The starting design was a 78-residue minibinder, rich in aspartate, modelled against holo-[acyl-carrier-protein] synthase from Nocardia.

Target sequence: MTAAHVGVDLVFQPEFEQVVARHGQRFLHRVFTDTERAYCAAQGAAGPASLAARFAAKEATFKALASAVPTLRWREIETVSRDDGRPVLRLHEHTRAAALAHGCVGSSISLSHDGDYAIAMVALHFTTPIDPL

Starting design: DDDDDDDDIDKLYNKVLPKFQKKYGNVTIDIDDDDDDDDGDGDDDDDFLKMIETWLNTDAGLIRALFLLQLERKEKRR

A model of the two together, with the target as the first chain:
Amino acid sequence: MTAAHVGVDLVFQPEFEQVVARHGQRFLHRVFTDTERAYCAAQGAAGPASLAARFAAKEATFKALASAVPTLRWREIETVSRDDGRPVLRLHEHTRAAALAHGCVGSSISLSHDGDYAIAMVALHFTTPIDPL
Amino acid sequence: DDDDDDDDIDKLYNKVLPKFQKKYGNVTIDIDDDDDDDDGDGDDDDDFLKMIETWLNTDAGLIRALFLLQLERKEKRR
């Protein structure tokens, strides 16, 4: 008996790459966890698309959280890949605490990329509906 | 306070912030306070700001626009 808060986000990879080039490794460390960077580096040629999809996941998660969090903290919204390759969303620290306090009990995430675009769709499952009838 | 280069970044920031707040409420985007030397390639500021301006018409673009403009403003003050 839960309600889904959904966020979707689309990233154009050439623009994302320009951001990375302009701000360098500091940007990558500011936005991505060590685990996310290590996973994407291990993907070889698919690494840049994997990073873009994870950036999209962070933005999609923020949109699904709406005003439930006072601050967007990029590294607290983490995508982890299971052994079978399926992505799982993890919320940490302040973001996790705020989501739990607002009744979030779970999440679902899907990632994809095609051509120059990467996309993430995130559903956060809450015990209380947020859209009135 | 009369630096014209700072005015371009600040003007875009002041356009983006109200749009962000209208859509997402009074929420902030965290940026790290650490001092550092960025080692990325410097691109032409005009091209980078033009790219950010294209994002004002998208939902996710407002988030990344505000974030990157905050970083630009912080780096200019070093």

The binder's third helix laid I63, F67 and L68 against a hydrophobic patch including the target's V19, F27, F62 and W74, while its R64 reached the target's acidic D9 and E59. Binder residues 28 to 30 ran along the target's P70 to R73, and an acidic binder loop passed the target's R26.

All structures and outcomes here were computed, not measured. Each round mutated the template, meaning the best design so far.

## Round 1: positions 9, 40 and 63

My read on I9->D, G40->D and I63->F: probably a large loss in predicted affinity. The binder could no longer be placed reliably. I63 had nestled among the target's E59, F62, K63 and W74, where a ring may be too bulky, though the other mutations could share the blame.

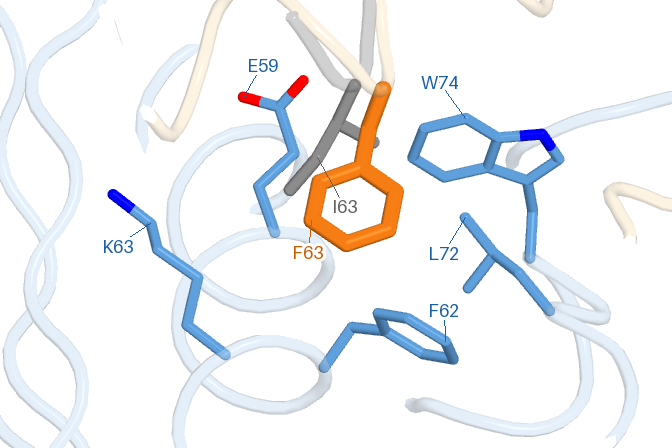
I63->F beside the target's F62 and W74, with the old side chain gray, the new one orange and target residues blue. Dashes in these pictures mark polar contacts in a single prediction; the text goes by what most predictions agree on, which may be fewer bonds.

## Round 2: position 28

According to the model, T28->E left binding essentially unaffected. A hydrogen bond to the target's T71 disappeared, but the backbone bonds to its P70 and L72 survived, and these probably matter more.

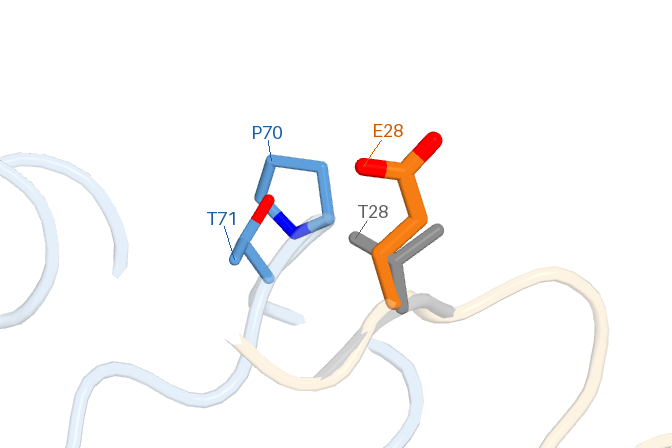
T28->E beside the target's P70 and T71.

## Round 3: positions 41, 51 and 72

For D41->V, M51->E and E72->S, the predicted change in binding was a decrease. M51 had rested against the target's E15 and Q18; glutamate paired with the target's R22 but put negative charge near E15. Position 41 also lost its backbone bond to the target's A21, and position 72 its links to R22 and H23, so no single cause stood out.

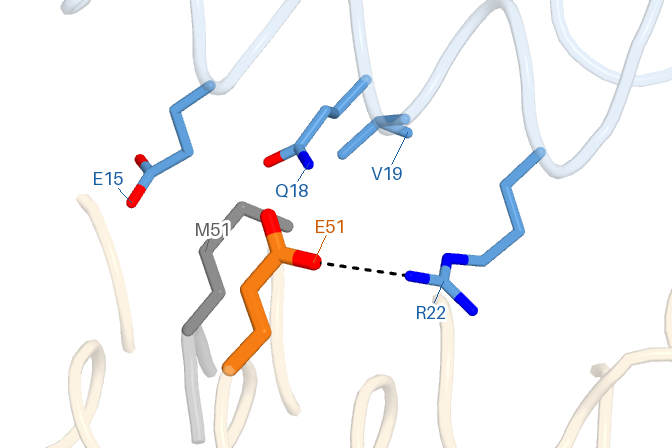
M51->E among the target's E15, Q18 and R22.

## Round 4: position 68

With L68->W, modelled binding dropped. Tryptophan kept leucine's contacts with the target's V19 and F27 and added H23, which the binder's L71 stopped touching. The larger ring may have crowded its neighbor.

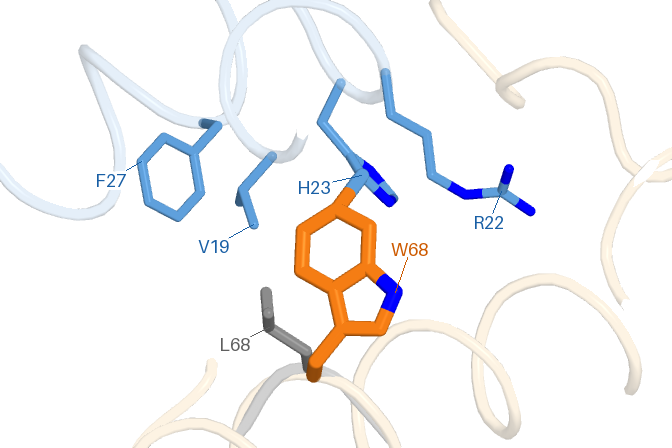
L68->W beside the target's V19, H23 and F27.

## Round 5: positions 24, 68 and 72

Y24->L, L68->M and E72->W looked like a large loss in predicted affinity. Y24 had leaned on the target's F62, L68 on its V19 and F27, and E72 had paired with its R22. No dependable complex emerged to show which change mattered.

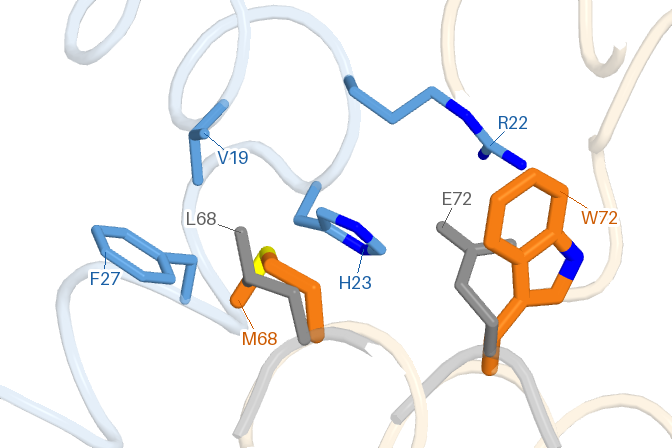
L68->M and E72->W near the target's V19, R22 and H23.

## Round 6: position 75

The model suggested that E75->D made no real difference to binding. Glutamate had only grazed the target's H23, and the shorter aspartate found no lasting partner, so there was probably little to lose.

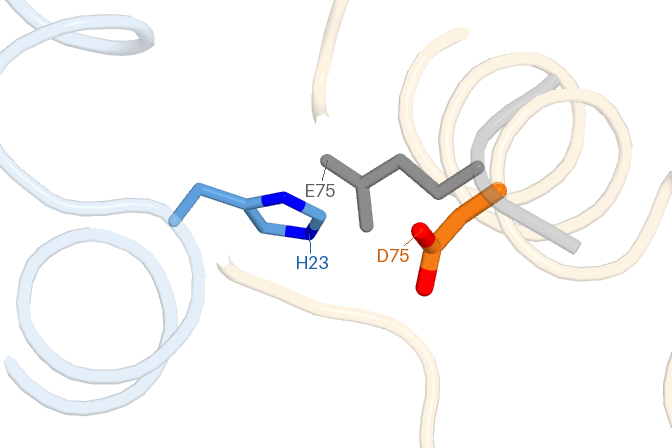
E75->D near the target's H23.

## Round 7: positions 29, 64 and 75

The predicted effect of I29->V, R64->L and E75->D was a large decrease in binding. Leucine found the target's V19 and F27 but gave up arginine's salt bridges to D9 and E59 and its hydrogen bond to the L10 backbone. That was the likeliest cause, since V29 kept its contacts and E75->D alone had been neutral.

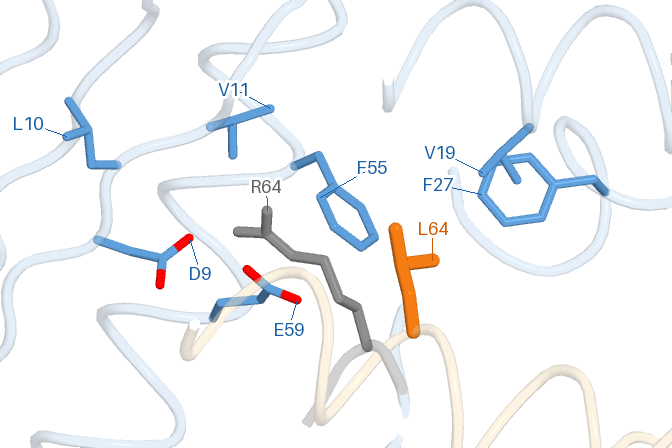
R64->L among the target's D9, V19, F27 and E59.

## Round 8: position 28

After T28->K, modelled binding held steady. Like glutamate, lysine lost the bond to the target's T71 and kept the backbone pairing. Tolerance of either charge suggested that this position works through its main chain.

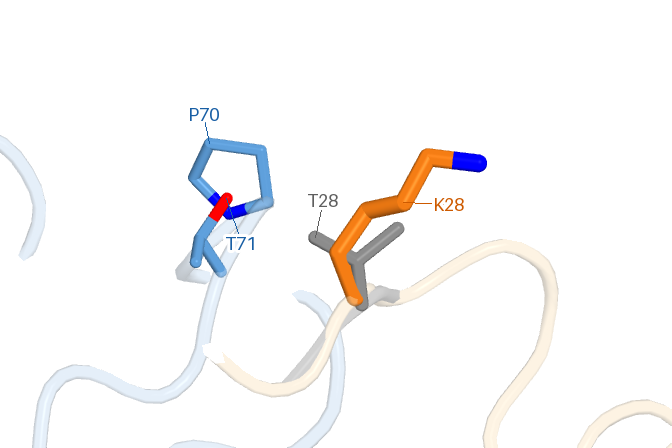
T28->K beside the target's P70 and T71.

## Round 9: positions 29, 34 and 75

I read I29->L, D34->M and E75->D as a loss in predicted affinity. L29 still touched the target's L72 but lost W74. M34 lay against the target's R26 and R30 in place of a hydrogen bond to R26, and D75 formed a salt bridge with R26. Either lost contact could have contributed.

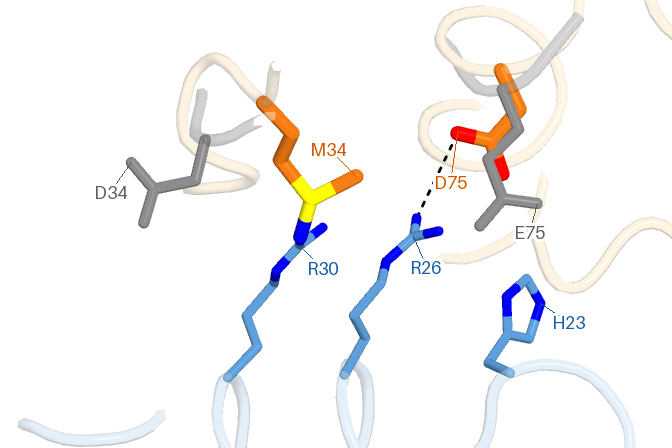
D34->M and E75->D near the target's R26 and R30.

## Round 10: position 71

According to the model, L71->F weakened binding. The ring kept leucine's contacts with the target's H23 and R30 and added R26, so the contacts alone did not explain the result.

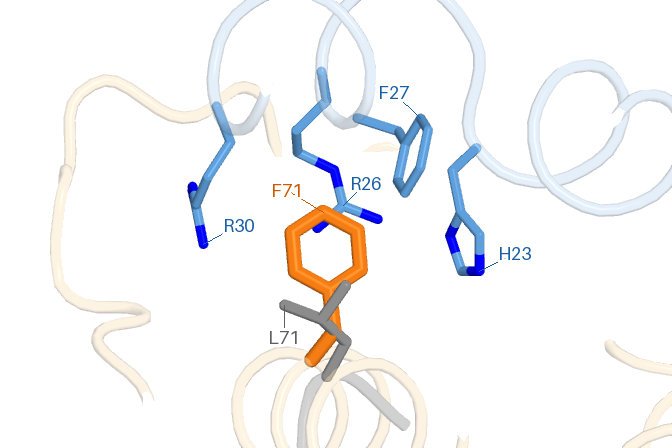
L71->F beside the target's H23, R26 and R30.

## Round 11: position 64

For R64->Y, the predicted change was a large decrease in binding, and the binder's placement became uncertain. Tyrosine cannot replace arginine's salt bridges to the target's D9 and E59. Made alone, this mutation strengthened the case that R64 was an anchor.

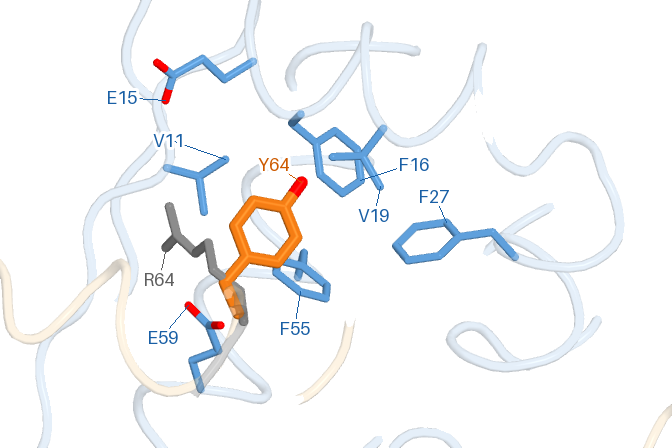
R64->Y among the target's V11, F55 and E59.

## Round 12: position 45

With D45->P, modelled binding rose. A salt bridge to the target's R22 gave way to a glancing touch, which hardly explained the gain. Proline may have steadied the backbone in this part of the binder's second helix. This design became the template.

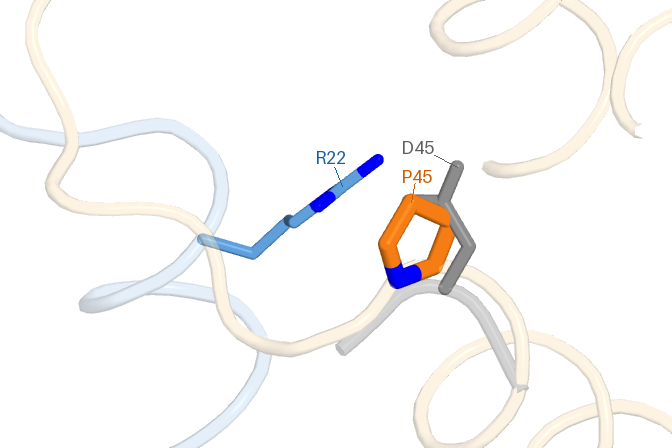
D45->P near the target's R22.

## Round 13: positions 40, 68 and 72

My read on G40->E, L68->F and E72->Q: probably lower affinity in the prediction. E40 and Q72 made no lasting contacts, whereas E72 had engaged the target's R22 and H23. F68 spread from the target's V19 onto H23 and F27, while the binder's F48 lost V19 and R22. Crowding was again plausible, though not isolated.

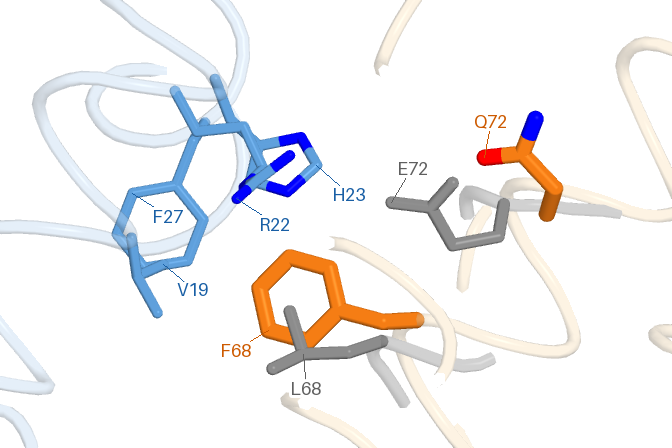
L68->F and E72->Q near the target's V19, R22, H23 and F27.

## Round 14: positions 41, 67 and 71

The model had D41->F, F67->I and L71->M weakening binding sharply, with no trustworthy arrangement of the complex. F67 had sat among the target's F27, V31 and W74, a space isoleucine may underfill. But D41 had bonded to the target's A21 and L71 had touched its H23 and R30, so the cause stayed open.

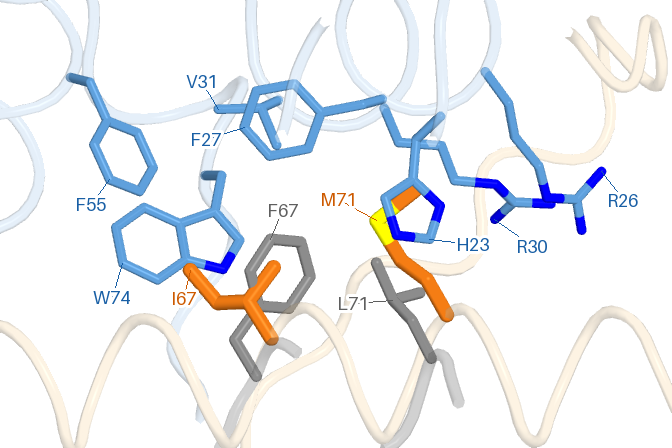
L71->M and F67->I near the target's H23, F27, R30 and W74.

## Round 15: positions 24, 39 and 64

The predicted effect of Y24->F, D39->E and R64->K was a large decrease in binding. F24 stayed on the target's F62, but E39 lost aspartate's bonds to the backbone of Q25 and R26. K64 retained only the target's F55, with no salt bridges. Charge alone may not substitute for arginine's reach and forked hydrogen-bonding tip, although position 39 could also have contributed.

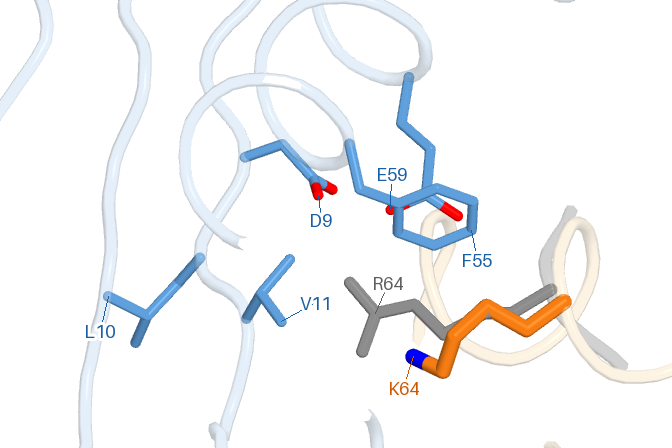
R64->K beside the target's D9, F55 and E59.

## Round 16: positions 29, 36 and 63

After I29->V, D36->N and I63->K, modelled binding plunged, and the binder found no convincing position. D36 had only brushed the target's R26, and V29 had kept its contacts earlier. Suspicion therefore fell on putting a charge into I63's largely hydrophobic site, beside the target's own K63.

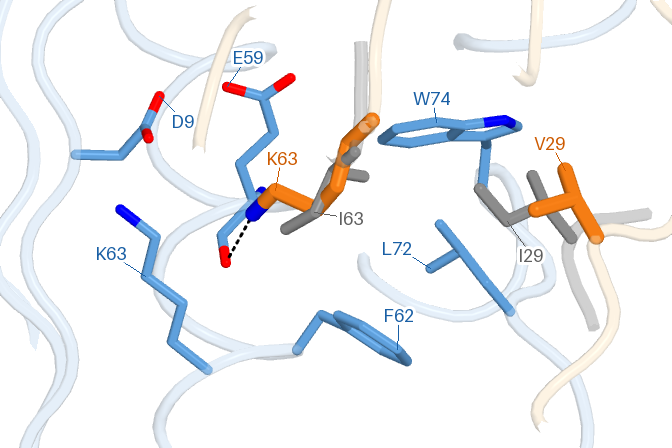
I63->K and I29->V near the target's F62, K63, L72 and W74.

## Round 17: position 72

I read E72->L as no real difference in predicted affinity. Leucine rested against the target's H23 instead of hydrogen bonding to it. The salt bridge to the target's R22 passed to the binder's E75, which may have compensated. The template kept E72.

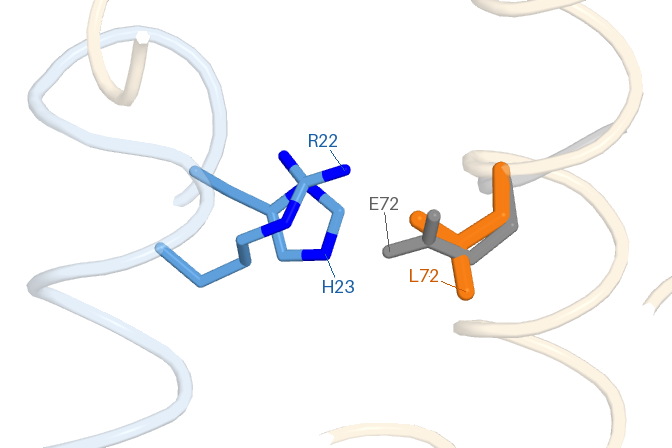
E72->L beside the target's R22 and H23.

## Round 18: positions 43, 61 and 75

According to the model, D43->Q, G61->K and E75->L strengthened binding. Position 43 traded a backbone bond with the target's R22 for a hydrogen bond and close contact with Q18. K61 formed a salt bridge with the target's E15 where glycine had offered nothing, while L75 gave up a hydrogen bond to H23. The new polar contacts plausibly helped, but neither was tested alone. All three mutations entered the template.

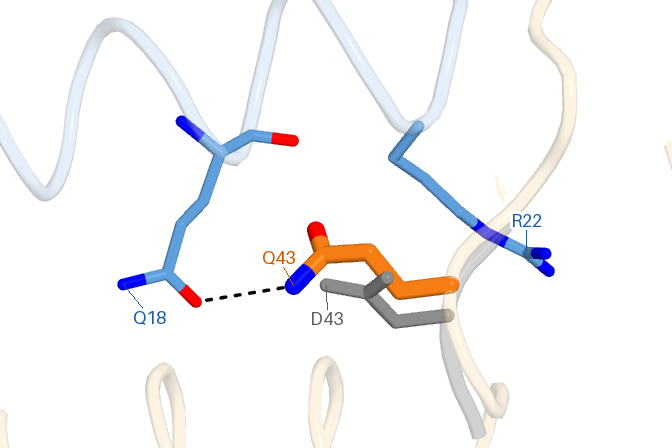
D43->Q beside the target's Q18 and R22.

## Round 19: position 72

For E72->H, the predicted change in binding was a decrease. Histidine only skimmed the target's R22 and lost the bond to H23, and several binder loop contacts also disappeared. Unlike in round 17, there was no E75 to take over the salt bridge, which may explain the difference.

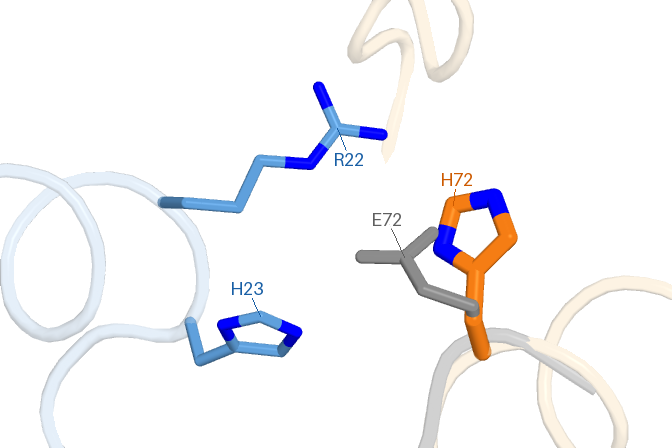
E72->H beside the target's R22 and H23.

## What the target wants

The best design came from round 18 and carried D43->Q, D45->P, G61->K and E75->L. Its interface was modelled with confidence, and its predicted binding was far better than the starting design's.

Final design: DDDDDDDDIDKLYNKVLPKFQKKYGNVTIDIDDDDDDDDGDGQDPDDFLKMIETWLNTDAKLIRALFLLQLERKLKRR

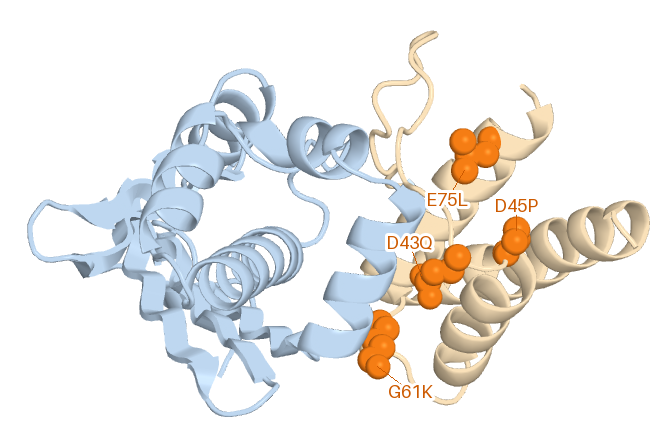
The final complex, with the target pale blue, the binder pale orange and side chains that differ from the start as orange spheres.

Above all, the predictions favor arginine at binder position 64, facing the target's D9, L10 and E59. Around it they favor the original hydrophobic set: I63 and F67 against the target's W74 and its neighbors, with leucines at 68 and 71. The evidence for 63 and 67 came only from combined mutations.

At the edges, they favor proline at 45, the combination of Q43, K61 and L75, and probably an acidic partner for the target's R22, such as E72. Position 28 seems to need mainly its backbone, and accepts either charge.

The changes to avoid are replacing R64, putting aromatic rings at 68 or 71, and probably adding bulk or charge at 63.